Mutating a minibinder against bacterial holo-[acyl-carrier-protein] synthase

Target synthase: MIHGIGTDIVKISRIERSLQRTEGFAEKIFVSGEIEYCASKAYPAQHFAANFAMKEAFIKAFGISSAPGMRFHDFALRHYDDGRPFIELGGATKKLFDEKKLKTAHVSISHDTDYAVAFVVIEC

Starting binder, 89 residues: GEISEEELEEILMKAVKSYDLHYLLDAADEEEEKKKYIKRMLKAAKKLAKKDPEAGKIAASMLQRAMEYYNLDDDDELEELLEEVEEAI

The site combines a strand (Asp8 to Val10), helical surfaces carrying Arg14, Ser18, Phe25, Lys28, Phe52, Glu56 and Ile64, and the stretch leading to Arg71 and Phe72. The binder meets it mainly with helices 2 and 4 and nearby loops. All structures and binding effects here are computed, not measured. Each step mutates the reference, meaning the best binder so far.

Step 1. In the p.Asp29Leu, p.Tyr69His, p.Asn71Gln variant, the binder's predicted hold on the target is much weaker. No reliable pose emerges, so only the old contacts offer clues. Leucine cannot reproduce binder Asp29's salt bridges to target Arg14 and Arg17, and histidine is smaller and more polar than binder Tyr69, which lies against target Ser18, Phe25 and Phe52.

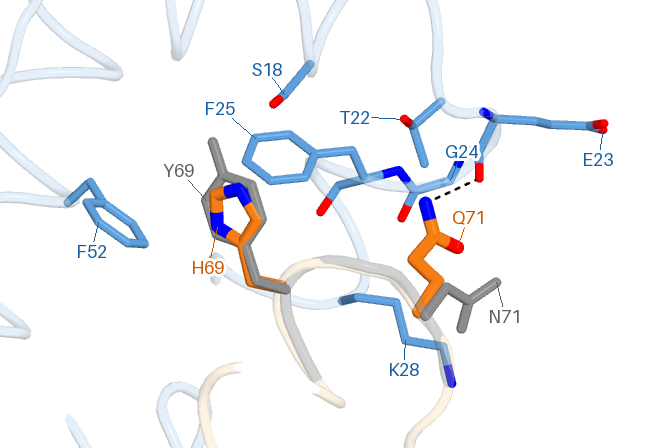
Close-up of p.Tyr69His and p.Asn71Gln near target Ser18, Glu23, Phe25, Lys28 and Phe52, with old side chains gray, new ones orange and target residues blue. Each close-up shows one of several predicted models, with close polar atoms joined by dashes; the text follows the consensus of the predictions, so the two can differ.

Step 2. With p.Leu21Asn, p.Ser61Leu and p.Asn71Glu, the modelled bond with the target is far weaker than in the reference. Again the placement is uncertain. Binder Leu21 originally rests on target Glu56, while Ser61 just grazes target Ile64 and Ala67. Leucine may be too bulky for that gap, but these light contacts explain little.

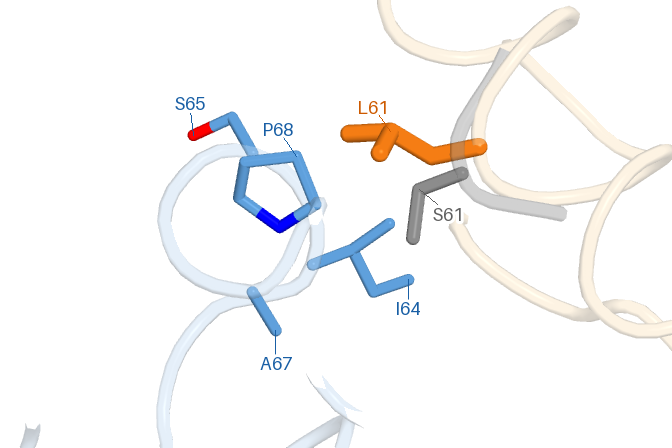
Close-up of p.Ser61Leu with target Ile64, Ser65, Ala67 and Pro68.

Step 3. Relative to the reference, p.Asp20Asn, p.Glu68Leu and p.Tyr69Arg greatly weaken the predicted association, leaving no dependable pose. Neutralizing binder Asp20 should ease repulsion from target Asp8. However, Leu68 cannot keep the salt bridge to target Arg71, and Arg69 puts a charge where a ring met two target phenylalanines. Those costs plausibly dominate.

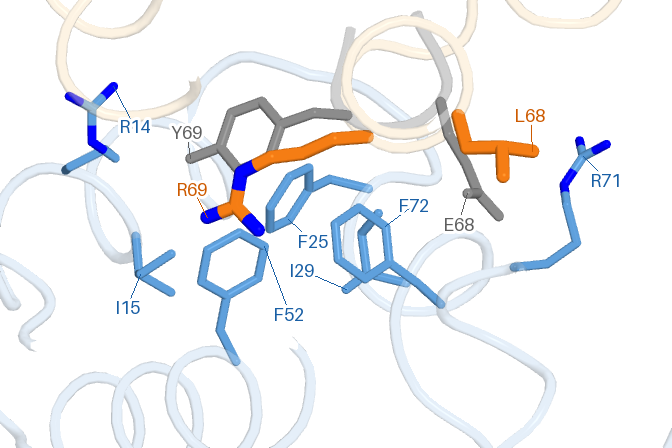
Close-up of p.Tyr69Arg and p.Glu68Leu, overlaid on the reference pose, with target Phe25, Phe52, Arg71 and Phe72.

Step 4. In simulations of the complex, the p.Leu25Gln, p.Arg65Asn, p.Tyr69Trp variant is predicted to bind less favorably than the reference. Binder Trp69 reaches a broad patch of target Phe25, Lys28, Ile29, Phe52 and Phe72 but drops the hydrogen bond to Ser18. The short Asn65 loses arginine's salt bridge to target Glu56, and Gln25 leans on target Arg14. The pose also shifts, so the larger ring may come at the expense of fit elsewhere.

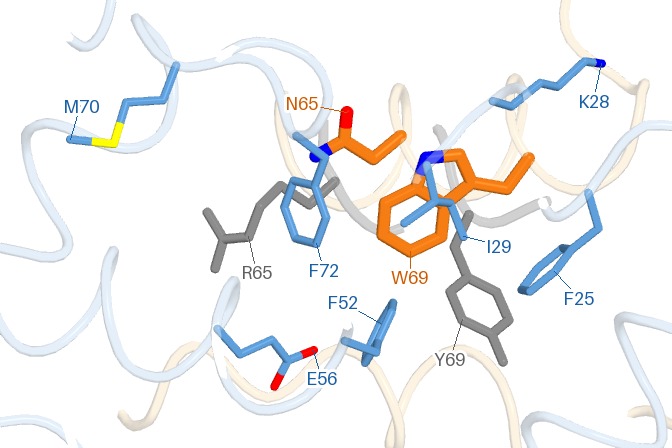
Close-up of p.Tyr69Trp and p.Arg65Asn with target Phe25, Ile29, Phe52, Glu56 and Phe72.

Step 5. The predicted outcome of p.Met13Lys, p.Leu21Ala and p.Leu25Tyr is a gain in binding, and this becomes the reference. Binder Leu25 offered a backbone hydrogen bond to target Arg14; Tyr25 instead sets its ring against target Phe52 and hydrogen-bonds to Glu56, suiting a spot that is both aromatic and acidic. Ala21 largely withdraws from that glutamate, perhaps making room, and position 13 has no lasting contact either way. Tyrosine is a plausible contributor, though it is not tested alone.

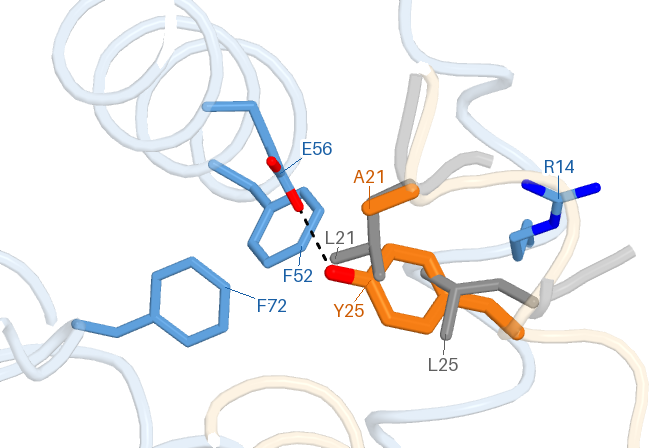
Close-up of p.Leu25Tyr and p.Leu21Ala with target Arg14, Phe52, Glu56 and Phe72.

Step 6. In the p.Glu31Leu, p.Glu68Lys, p.Asp73Asn variant, the binder's computed hold is much weaker. Binder Glu68 and Asp73 both pair with target Arg71, and Asp73 also with target Lys28. Reversing one charge and neutralizing the other removes all these salt bridges, which suggests this basic patch needs acidic partners. Position 31 has little contact to lose.

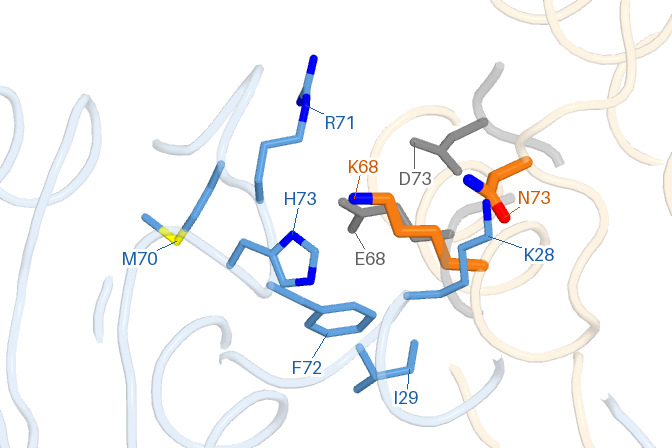
Close-up of p.Glu68Lys and p.Asp73Asn with target Lys28, Arg71 and Phe72.

Step 7. With p.Asp29Ser, p.Gln64Ile and p.Arg65Tyr, the predicted bond is far weaker than in the reference. Binder Ser29 gives up salt bridges to target Arg17 and Arg21. Arg65, in this reference, hydrogen-bonds to the backbone of target Ala67 and Met70; tyrosine keeps the packing on Ile59 and Phe72 but only the Met70 bond. Binder Ile64's new contact with target Arg71 apparently cannot compensate.

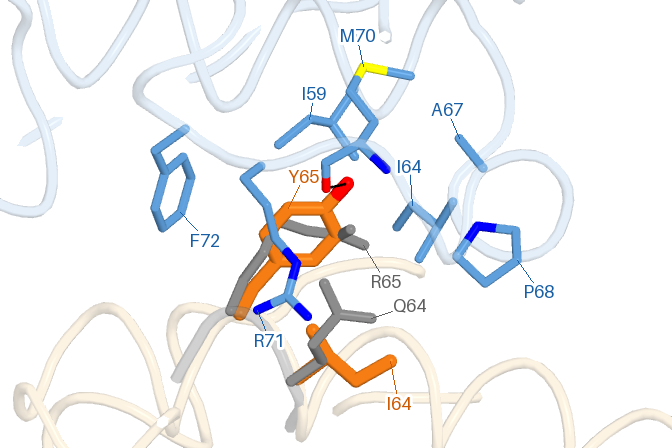
Close-up of p.Arg65Tyr and p.Gln64Ile with target Ile59, Ala67, Met70, Arg71 and Phe72.

Step 8. Relative to the reference, p.Ala60Met, p.Asn71Ala and p.Glu79Gln strengthen the modelled association, and all three are carried forward. Binder Met60 reaches target Pro68, a nonpolar surface that alanine did not engage. Ala71 surrenders a hydrogen bond to the backbone of target Glu23, and position 79 stays off the interface. Binder Tyr19 also gains contacts with target Lys60 and Ile64, so the benefit may be spread along this edge.

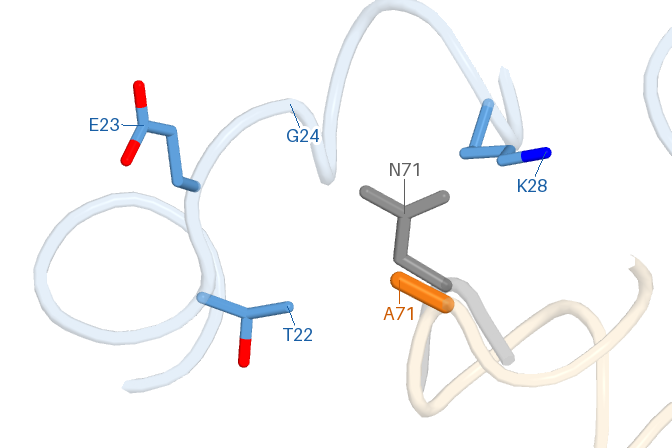
Close-up of p.Asn71Ala with target Thr22, Glu23, Gly24 and Lys28.

Step 9. In simulations, the p.Gln64Arg, p.Arg65Ala, p.Glu68Ser variant is expected to bind far less favorably than the reference. Binder Arg64 preserves glutamine's hydrogen bond to the backbone of target Pro68. Ala65, though, retains only target Phe72, and Ser68 loses the salt bridge to target Arg71. Both seem too short to span the gap to the target loop.

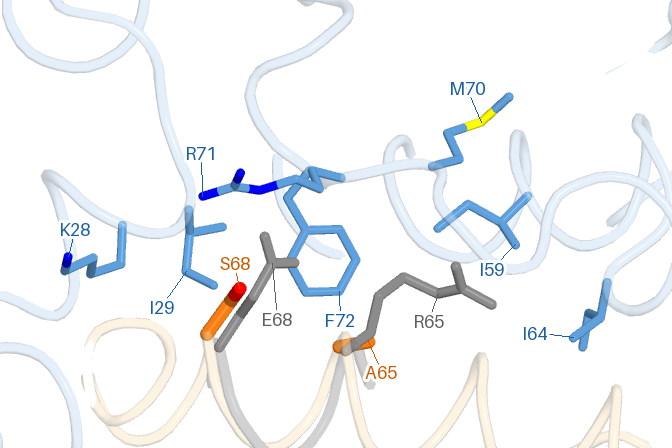
Close-up of p.Arg65Ala and p.Glu68Ser with target Ile59, Met70, Arg71 and Phe72.

Step 10. The computed outcome of p.Tyr19Glu, p.Ile58Phe and p.Arg65Tyr is a large loss of binding. Binder Glu19 still touches target Ile64 but loses tyrosine's backbone bond there and its packing on Lys60. Phe58 leaves target Ile64, keeping only Ser65. Binder Tyr65 packs widely yet again misses the backbone of target Ala67. Added bulk appears a poor substitute for these specific contacts.

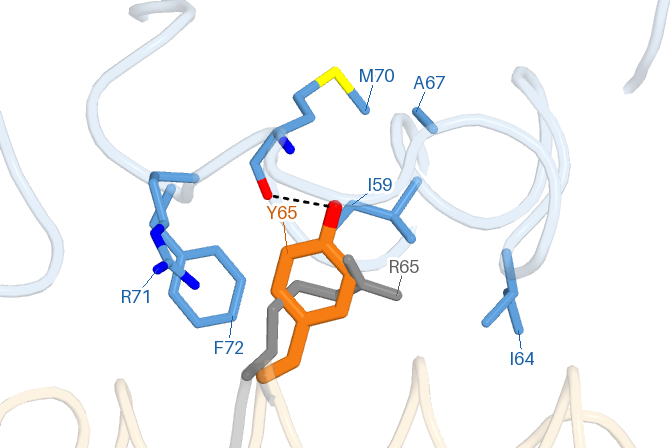
Close-up of p.Arg65Tyr with target Ile59, Ala67, Met70, Arg71 and Phe72.

Step 11. In the p.Ile58Val, p.Gln64Tyr, p.Arg65Leu variant, the binder's expected hold is weaker. The smaller Val58 only brushes target Ile64 and Ser65. Leu65 nestles among target Ile59, Ile64, Ala67 and Phe72, but its side chain cannot hydrogen-bond. Binder Tyr64 takes up the bond to the backbone of target Met70 and adds one to Arg71, perhaps softening the loss, while binder Glu68's salt bridge disappears.

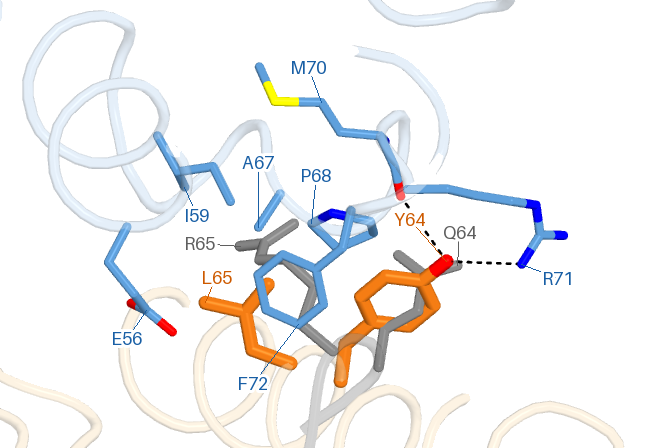
Close-up of p.Arg65Leu and p.Gln64Tyr with target Ile59, Ala67, Pro68, Met70, Arg71 and Phe72.

Step 12. With p.His22Asn, p.Ile58Val and p.Tyr69Lys, the modelled bond is weaker than in the reference. Binder Asn22 keeps histidine's hydrogen bonds to target Asp8 and Arg14 and adds one to the Ile9 backbone. Val58 loses target Ser65. Lys69 still bonds to target Ser18 and touches Phe52 but leaves Ile15 and Phe25, so the hydrogen bond probably cannot stand in for the ring.

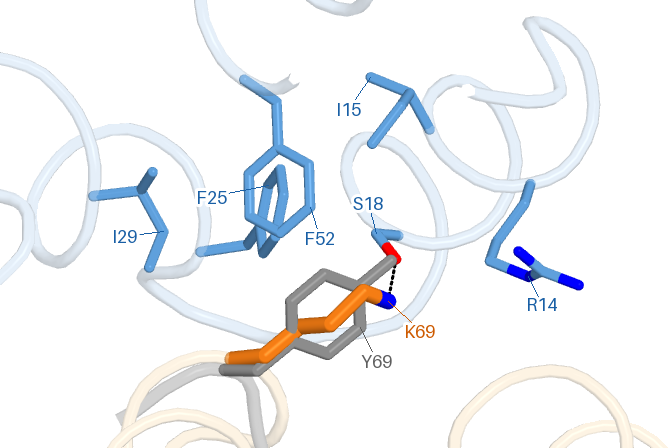
Close-up of p.Tyr69Lys with target Ile15, Ser18, Phe25 and Phe52.

Step 13. Relative to the reference, p.His22Lys, p.Lys57Tyr and p.Gln64Lys sharply weaken the predicted association. Binder Tyr57 and Lys64 preserve the contacts with target Ser65 and Pro68, respectively. Lys22, however, finds no stable partner. It could in principle pair with target Asp8, but neighboring Arg14 may repel it, whereas neutral histidine or asparagine can bond to both.

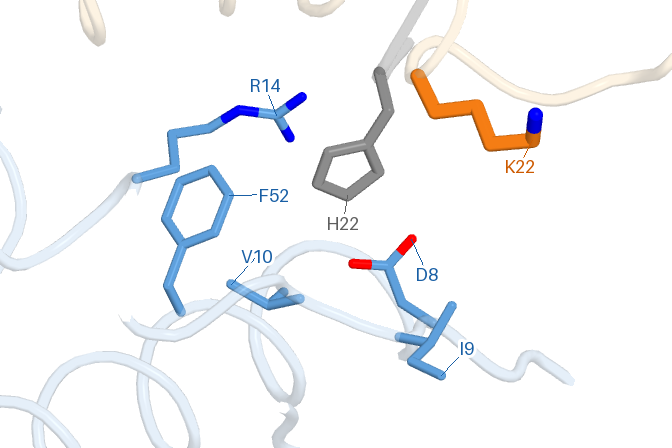
Close-up of p.His22Lys with target Asp8, Ile9, Val10, Arg14 and Phe52.

Step 14. In simulations, the p.Tyr25Phe, p.Asp29Gly, p.Tyr70Asp variant is predicted to bind much less favorably than the reference. The binder's Phe25 still meets target Phe52 but lacks the hydroxyl that bonds to Glu56. Gly29 loses the salt bridge to target Arg14 and may loosen helix 2. Position 70 only skims target Thr22 before and after, so any effect there is not evident from the contacts.

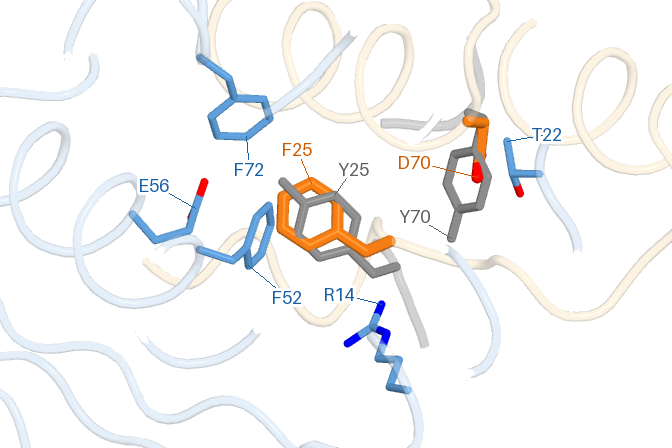
Close-up of p.Tyr25Phe and p.Tyr70Asp with target Arg14, Thr22, Phe52 and Glu56.

Step 15. The predicted outcome of p.Tyr19Met, p.Ile58Met and p.Glu68Trp is a steep loss of binding. Binder Met58 keeps isoleucine's contacts, while Met19 retains only packing on target Ile64. Trp68 covers target Met70, Arg71 and Phe72 but forms neither of glutamate's polar links. Binder Gln64 and Arg65 also lose their bonds to the loop backbone, suggesting that the bulky ring disturbs its neighbors.

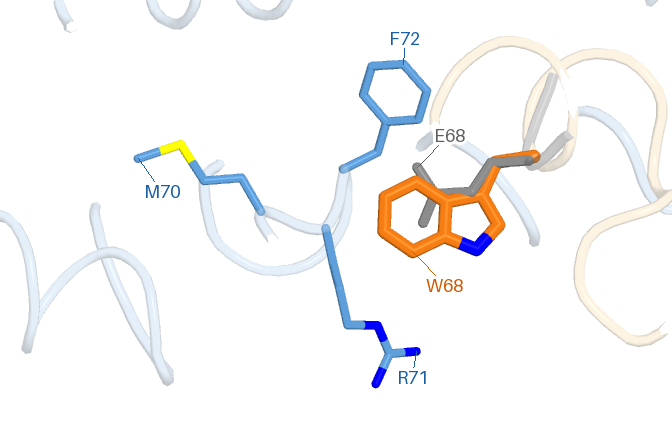
Close-up of p.Glu68Trp with target Met70, Arg71 and Phe72.

Step 16. In the p.His22Met, p.Gln64Ala, p.Arg65Glu variant, the binder's computed hold is much weaker. Binder Met22 trades hydrogen bonds to target Asp8 and Arg14 for packing on Phe52, and Ala64 lets go of target Pro68. Glu65 still touches target Ile59 and Phe72, but it loses the backbone bonds and sits near target Glu56, where repulsion is likely.

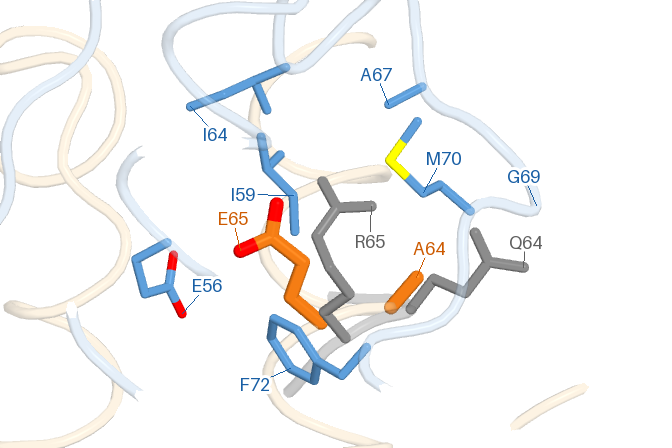
Close-up of p.Arg65Glu and p.Gln64Ala with target Glu56, Ile59, Ala67, Met70 and Phe72.

The best design overall comes from step 8 and carries p.Met13Lys, p.Leu21Ala, p.Leu25Tyr, p.Ala60Met, p.Asn71Ala and p.Glu79Gln. It is predicted to bind far better than the start, with a confidently modelled interface.

Final binder: GEISEEELEEILKKAVKSYDAHYLYDAADEEEEKKKYIKRMLKAAKKLAKKDPEAGKIAMSMLQRAMEYYALDDDDELQELLEEVEEAI

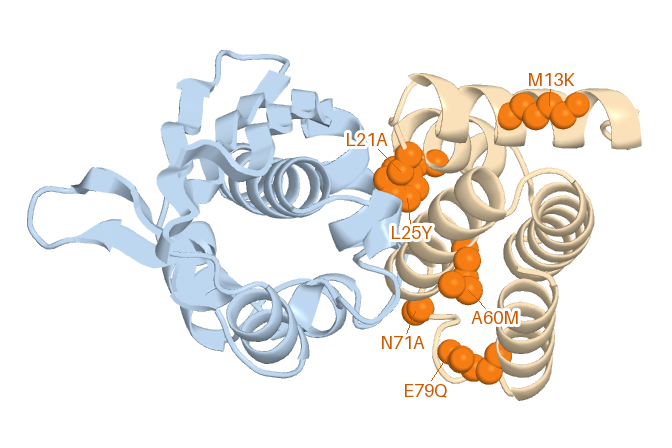
The whole final complex, with the target pale blue, the binder pale orange and side chains that differ from the start as orange spheres.

So what does this target want? Mutations always came in threes, so each preference is an inference. The predictions favor tyrosines where packing and hydrogen bonding are available together: binder 19 at target Lys60 and Ile64, binder 25 at Phe52 and Glu56, and binder 69 at Ile15, Ser18, Phe25 and Phe52. They favor acids facing the target's basic residues, with binder Asp26 and Asp29 at Arg14, and Glu68 and Asp73 at the Arg71 and Lys28 patch. Binder 22 suits a compact polar side chain that bridges target Asp8 and Arg14.

Along helix 4, the favored design has Ile58 against target Ile64, Met60 and Gln64 against Pro68, and Arg65 lying on Ile59 and Phe72 while bonding to the loop backbone. The predictions argue against removing the acids at binder 29, 68 and 73, placing a positive charge at 22 or 69, shortening or reversing the charge of Arg65, and trading polar links for bulk alone.